Side-chain changes in a minibinder against PtuB

The target is PtuB, the HNH endonuclease effector of the retron Ec78 anti-phage system, from the Acinetobacter calcoaceticus/baumannii complex.

Target sequence: MRSLSRINEAPRLLERLKRKNVAWKLIGEANKNEISQAILVFQGQYCAYCEASLINNKHIEHFAKRSEFPKKIYEWDNLFLSCESKVHCGHFKDNINLSKYASVYDYRSLIKPDVDNPSDFLFFSISGEVLPKKGIDKGLQDKAELTINVFNLNEEGLKNIRSGILSSNKEIVKYIYSLDDDLETAKLLEEYKQYYSKQPYSTALLDLLLNTPEARV

Starting binder sequence: SREARRERREELRKIFEDNLKAQAAILDRADKNPDFDPDEVLADLDELPRSFLRNVEKLEAFFERRERR

This is the structural model for those sequences.
Amino acid sequence: MRSLSRINEAPRLLERLKRKNVAWKLIGEANKNEISQAILVFQGQYCAYCEASLINNKHIEHFAKRSEFPKKIYEWDNLFLSCESKVHCGHFKDNINLSKYASVYDYRSLIKPDVDNPSDFLFFSISGEVLPKKGIDKGLQDKAELTINVFNLNEEGLKNIRSGILSSNKEIVKYIYSLDDDLETAKLLEEYKQYYSKQPYSTALLDLLLNTPEARV
Amino acid sequence: SREARRERREELRKIFEDNLKAQAAILDRADKNPDFDPDEVLADLDELPRSFLRNVEKLEAFFERRERR
């Protein structure tokens, strides 16, 4: 999960839709496209939660879901882009309370990527699992665990994709750290850090590059 | 020799640079093609570490042979 910063202003469209009390299902494609373009400015073409590419596979995600929080439908700080998976991320979150359990999560107890730094809560194993970061206090660990479960961020298909990407980069990272030249090593690490920051699943790749000494042996 | 070690570093750096360019090209094509199959992206990415290791092995063999002369 990437750390996001809302560097751009909210579209004025959101104020108009809120003032007119327009139902979400009635806003039309032109209005959805304008909102999506504004979100892309600060989020990029990566799912807010799993970091999958969004080029052909995205929807406007309400962090506090519409059915429970109708007053937040047009709140700028409640809007992200999510992948279209039914088994993880935004759609999974929105359906978790409707189908199976009496227990209710509180959206305020989830990692929110535009105010939290998710790397303070989460790390990735070499096998492609996302886990609560080691050595954090219980409150932060509970927040990490709830987020992983509510978004189903260890769904089997998602883990397999992360495992494949990590596997395809592991030998290169290992070789960078095996160099006898400290200046060349530092230069390559910086180049790969910039490259990985611009990829789908960037936080898993950056963990491999910077925070996984066992992958360097 | 000192000259041989410098040449080896320069060639090794080219191998790293070529790998970075290949990865960027794979992901750029995927980003620009809305019909790109995710499994094709993963297959293309999987070839890169094999190509990298082959090129490193060739480089090491070349400089080992040269040292024995």
């Amino acid at each position: 999960m990437r750390s996001l910063s809302r560097i751009n202003e909210a579209p004025r469209l959101l104020e108009r839709l809120k003032r007119k009390n327009v139902a979400w299902k009635l806003i039309g494609e032109a209005n959805k496209n304008e909102i999506s373009q504004a979100i892309l400015v600060f989020q990029g073409q990566y799912c807010a939660y799993c970091e999958a590419s969004l080029i052909n596979n995205k929807h406007i995600e309400h962090f506090a879901k519409r059915s429970e929080f109708p007053k937040k439908i047009y709140e700028w700080d409640n809007l992200f882009l999510s992948c279209e998976s039914k088994v993880h991320c935004g759609h999974f979150k929105d359906n978790i309370n409707l189908s199976k359990y009496a227990s209710v999560y509180d959206y305020r107890s989830l990692i929110k990527p535009d105010v939290d730094n998710p790397s303070d809560f989460l790390f990735f194993s070499i096998s492609g699992e996302v886990l609560p970061k080691k050595g954090i206090d219980k409150g932060l660990q509970d927040k990490a665990e709830l987020t992983i479960n509510v978004f189903n961020l260890n769904e089997e298909g998602l883990k397999n994709i992360r495992s494949g990407i990590l596997s395809s980069n592991k030998e290169i990272v290992k070789y960078i750290y095996s160099l006898d030249d400290d200046l060349e090593t530092a230069k390559l690490l910086e180049e790969y850090k910039q490259y990985y920051s611009k990829q789908p699943y960037s936080t898993a790749l950056l963990d491999l590059l910077l925070n996984t000494p066992e992958a360097r042996v | 020799s000192r000259e041989a070690r410098r040449e080896r570093r320069e060639e090794l750096r080219k191998i790293f640079e070529d790998n970075l360019k290949a990865q960027a090209a794979i992901l750029d094509r995927a980003d620009k093609n809305p019909d790109f199959d995710p499994d094709e992206v993963l297959a293309d990415l999987d070839e890169l570490p094999r190509s990298f290791l082959r090129n490193v092995e060739k480089l090491e063999a070349f400089f080992e042979r040269r040292e024995r002369r």

All structures and shifts in binding described here are computational predictions, not laboratory observations.

The first step changes binder Phe16 to Trp and Pro34 to Ser. Phe16, in helix 1, nestles among target Ile172, Tyr175, Ile176 and Leu188, while Pro34, in the loop, grazes target Asn56. Predicted affinity is lower, so the starting design remains the reference. No reliable binding pose emerges. Tryptophan may be too bulky for this hydrophobic patch, though either change could be responsible.

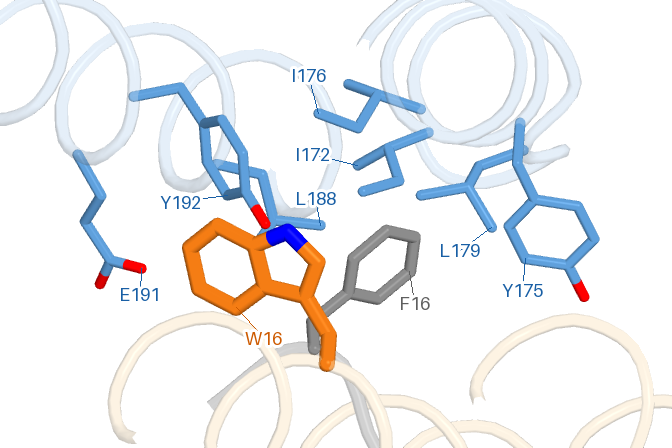
Phe16 to Trp overlaid near target Ile172, Tyr175 and Leu188, with the old side chain gray, the new one orange and target residues blue. Throughout, dashed lines are the polar contacts of just the one model drawn; the text follows the consensus of the predictions, so the two can differ.

Next, binder Leu27, a helix 1 residue that brushes target Tyr195 and Gln199, changes to Phe. The modelled interaction gets stronger, and this becomes the reference. Phe27 rests against target Ile165, while binder Leu42 and Leu45 gain contacts with target Ile161 and Ile165, respectively. The ring probably helps seat both helices on this nonpolar surface.

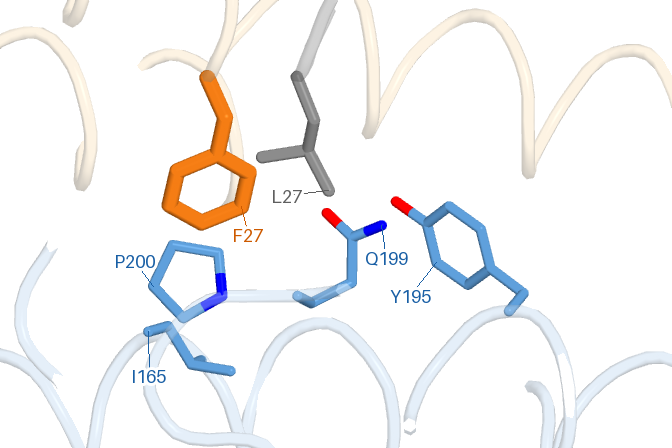
Leu27 to Phe, with target Ile165, Tyr195, Gln199 and Pro200.

Step three pairs Phe27 to Ser with Leu42 to Phe in helix 2, replacing side chains that touch target Ile165 and Ile161, respectively. Predicted affinity is far lower, and both changes are dropped. The binder cannot be placed with confidence. Trading a large ring for a small polar group is a plausible cause, but this step cannot separate the two changes.

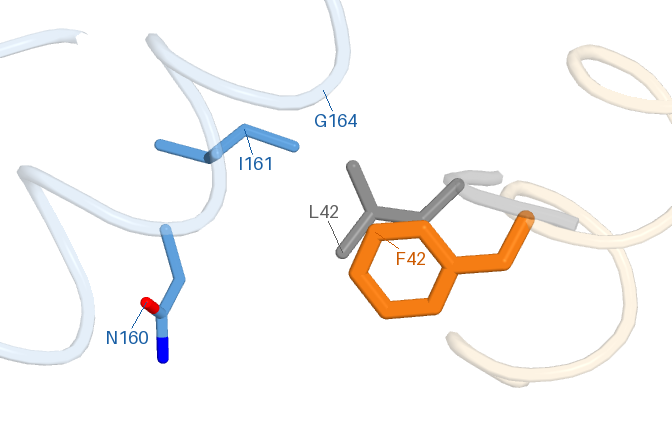
Leu42 to Phe, overlaid beside target Asn160, Ile161 and Gly164.

In helix 1, Gln23 to Glu comes with Ala24 to Met. Gln23 hydrogen-bonds to target Asn169, and Ala24 lightly touches target Tyr195. The modelled interaction gets much weaker, and the reference stands. With no dependable pose, the cause is uncertain: glutamate may bury a charge where an amide donated a hydrogen bond, or methionine may crowd the interface.

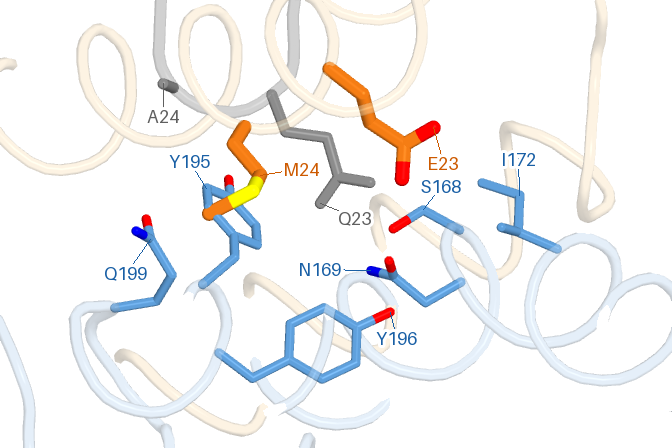
Gln23 to Glu and Ala24 to Met, overlaid near target Asn169 and Tyr195.

Binder Asp44, in helix 2, has no lasting target contact and changes to Ala. Predicted affinity is about the same, so Asp stays. Alanine also sits clear of the target, and a salt bridge between binder Arg9 and target Asp181 disappears at no evident cost.

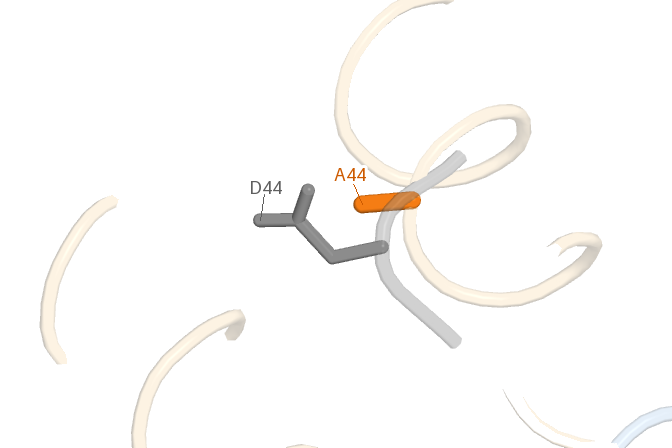
Asp44 to Ala, with no target residue near enough to draw.

Step six combines Asp35 to Asn in the loop with Pro49 to Arg in helix 2. Asp35 has no regular partner on the target, while Pro49 lies against target Ser168. Predicted affinity is higher, and both changes enter the reference. Arg49 keeps that contact and adds a salt bridge to target Glu171, whereas Asn35 remains unengaged. The charge pair and the removal of a proline from a helix are likely contributors, although neither change is tested alone.

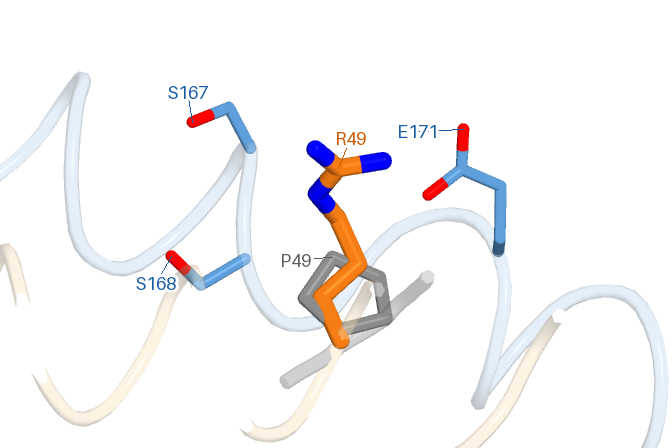
Pro49 to Arg, with target Ser167, Ser168 and Glu171.

Leu20 to Phe is then tried with Pro34 to Ser. Leu20, in helix 1, leans on target Tyr192 and Tyr195, and Pro34 now has no persistent contact. The modelled interaction is essentially unchanged, and neither change is kept. Phe20 retains only the Tyr195 contact, while binder Gln23 gains a hydrogen bond to target Gln199, so loss and gain may cancel.

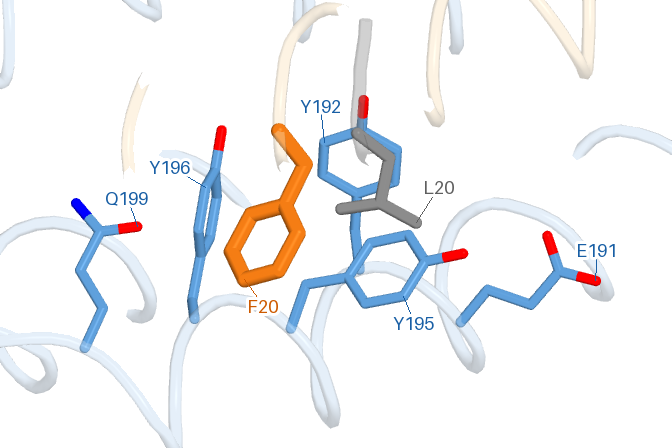
Leu20 to Phe, with target Tyr192, Tyr195 and Gln199.

Step eight changes Leu12 to Ala, at a helix 1 position that only skims target Leu179. Predicted affinity holds level, leaving the reference in place. Alanine makes no consistent contact, suggesting that the leucine contributes little in this design.

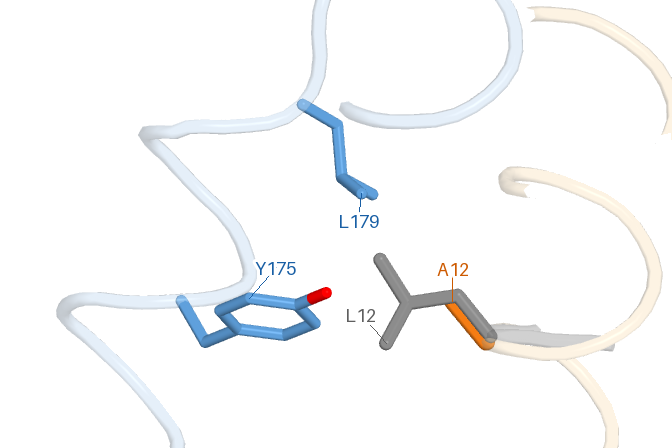
Leu12 to Ala, with target Tyr175 and Leu179.

Binder Phe52, which reaches from helix 2 to target Ile172 and Tyr175, changes to Tyr. The modelled interaction gets weaker, so Phe is retained. Tyr52 keeps target Ile172 but trades Tyr175 for Glu171. Elsewhere, binder Leu42 loses target Gly164, although binder Arg13 gains a salt bridge to target Glu191 and binder Val41 meets target Ile161. The added hydroxyl may draw the ring out of its hydrophobic seat.

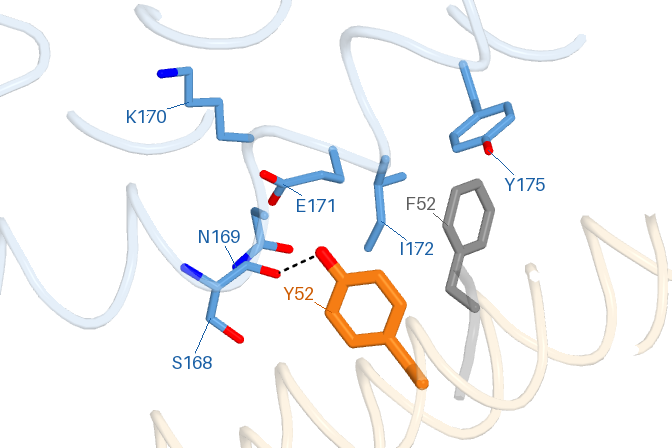
Phe52 to Tyr, with target Glu171, Ile172 and Tyr175.

Also in helix 2, Leu45 to Arg replaces a side chain resting on target Ile165. Predicted affinity is much lower, and the change is discarded. Arg45 makes only glancing contact with target Ile165, Ser168, Gln199 and Leu205, and binder Leu42 parts from target Gly164. A charged group probably cannot substitute for leucine on this nonpolar surface.

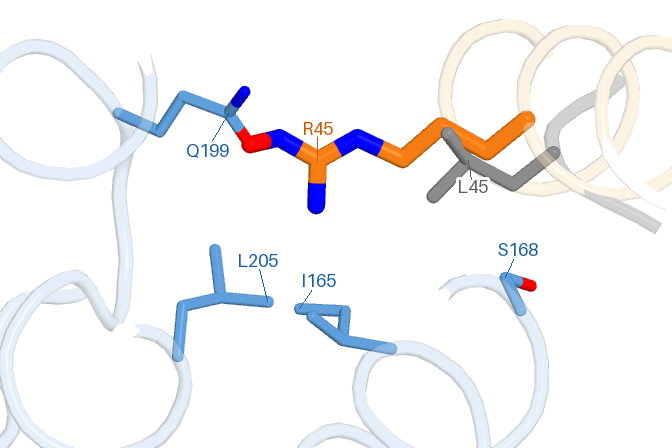
Leu45 to Arg, with target Ile165, Ser168, Gln199 and Leu205.

Step eleven makes two changes, Asp31 to Glu and Leu42 to Phe. Asp31, in helix 1, hydrogen-bonds to target Ser53 and touches target Ile55, while Leu42 covers target Ile161 and Gly164. There is little difference in predicted affinity, and the reference stays. Glu31 keeps Ile55 but loses the hydrogen bond, and Phe42 lies on target Ile161 and Ile165. Binder Arg13 gains a salt bridge to target Glu191, and binder Gln23 a backbone hydrogen bond with target Tyr195. Phe42 appears tolerated, which points to Ser27 as the main problem in step three.

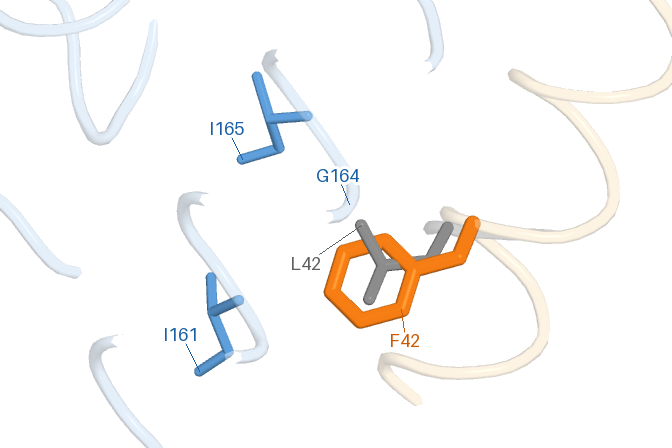
Leu42 to Phe, with target Ile161, Gly164 and Ile165.

Binder Phe27, which in this reference sits against target Pro200, next changes to Val. The modelled interaction gets far weaker, and Phe stays. The binder shifts, bringing Val27 against target Ile165, Pro200 and Tyr201. New polar links form, including a hydrogen bond from binder Asp28 to target Ser53 in place of Asp31's, but binder Phe16 and Leu42 lose target Tyr175 and Gly164, respectively. The short side chain may reach the surface only at the expense of packing elsewhere.

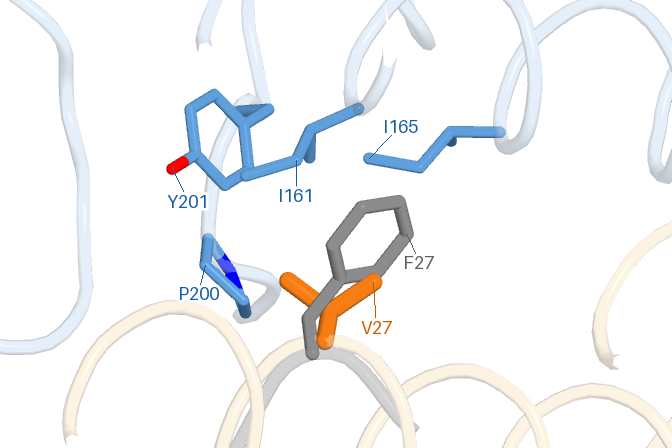
Phe27 to Val, with the old binder laid onto the new pose beside target Ile165, Pro200 and Tyr201.

Phe16 to Trp now comes alone. The existing ring touches target Ile172, Tyr175, Ile176, Leu188 and Tyr192, and the residue shares a backbone hydrogen bond with Tyr192. Predicted affinity is far lower, and the change is rejected. Again there is no trustworthy pose, consistent with a pocket too tight for an indole.

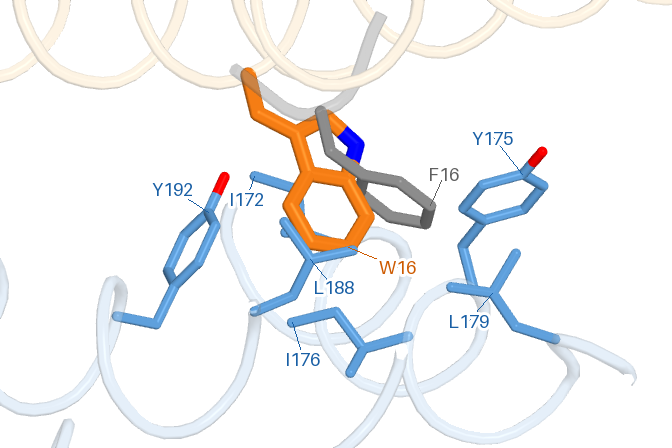
Phe16 to Trp, with target Ile172, Tyr175, Ile176, Leu188 and Tyr192.

Step fourteen changes Leu20 to Val, where the binder meets target Tyr192 and Tyr195. The modelled interaction gets stronger, making this the reference. Valine keeps both tyrosines, and binder Arg13 gains a salt bridge to target Glu191. A compact side chain may let the helix settle better. The bridge alone is an unlikely explanation, since it also appears in steps nine and eleven without a net benefit.

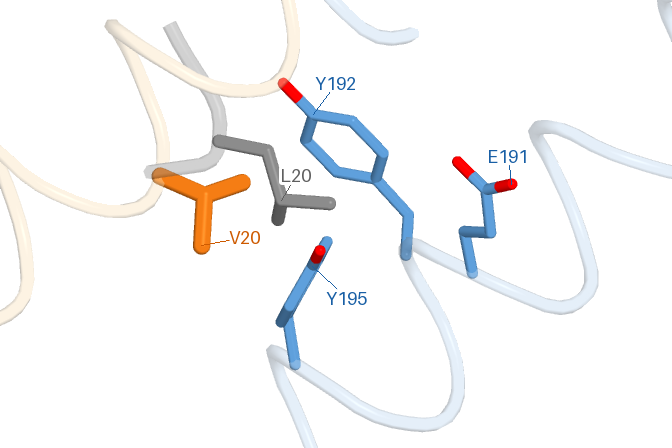
Leu20 to Val, with target Glu191, Tyr192 and Tyr195.

Phe27 to Ile follows, with the binder's ring now contacting target Ile165 and Pro200. The result is a much lower predicted affinity, and the reference holds. Ile27 merely brushes target Tyr195, Gln199 and Pro200, and binder Asp31 loses target Ile55. Hydrophobicity alone seems insufficient here without the reach and flat face of the ring.

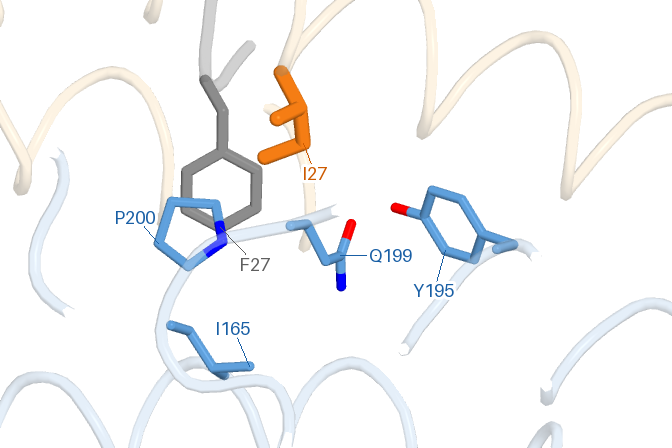
Phe27 to Ile, with target Ile165, Tyr195, Gln199 and Pro200.

Step sixteen joins Arg9 to Lys with Phe16 to Leu, both in helix 1. Arg9 forms a salt bridge with target Asp181 and touches target Glu184, while Phe16 contacts target Ile172, Tyr175, Ile176, Leu188 and Tyr192. Predicted affinity is higher, and both changes are kept. Lys9 preserves the bridge and lies against Asp181, while Leu16 retains only Leu188. Binder Gln23 gains a hydrogen bond to target Gln199, and binder Leu42 and Leu45 pick up target Asn160 and Ile165. Meanwhile, binder Asn19, Leu42 and Arg49 lose their respective links to target Tyr192, Gly164 and Glu171. These mixed contacts do not clearly explain the gain. Leucine may ease crowding, but its effect cannot be separated from that of Lys9.

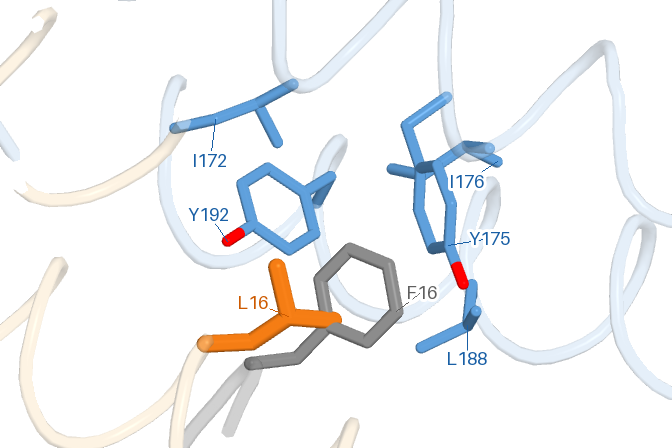
Phe16 to Leu, with target Ile172, Tyr175, Ile176, Leu188 and Tyr192.

This design is the best overall, with far higher predicted affinity than the start. It carries Arg9 to Lys, Phe16 to Leu, Leu20 to Val, Leu27 to Phe, Asp35 to Asn and Pro49 to Arg.

Final binder sequence: SREARRERKEELRKILEDNVKAQAAIFDRADKNPNFDPDEVLADLDELRRSFLRNVEKLEAFFERRERR

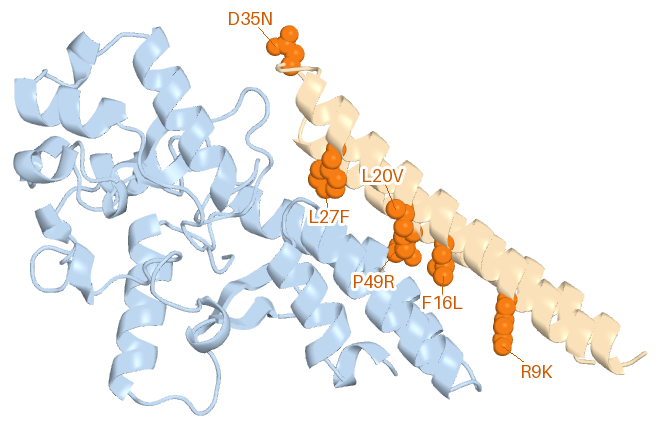
The final complex, with the target pale blue, the binder pale orange and side chains that differ from the start as orange spheres.

Against PtuB, the predictions favor a hydrophobic face with carefully sized side chains. On binder helix 1, that means Phe27 against target Ile165 and Pro200, compact Val20 against target Tyr195, and medium-sized Leu16 against target Leu188. On helix 2, it means nonpolar residues at 41, 42 and 45 over target Ile161 and Ile165, and Phe52 against target Ile172 and Tyr175.

Around that face, the favored design places positive charges at binder positions 9 and 13 opposite target Asp181, Glu184 and Glu191. Its neutral Gln23 hydrogen-bonds to target Asn169, Tyr195 and Gln199, its Asp31 bonds to target Ser53, and its Arg49 lies on target Ser168. The predictions argue against Trp at binder position 16, smaller replacements for Phe27, Arg at 45, Tyr at 52, and the combination of Glu23 with Met24.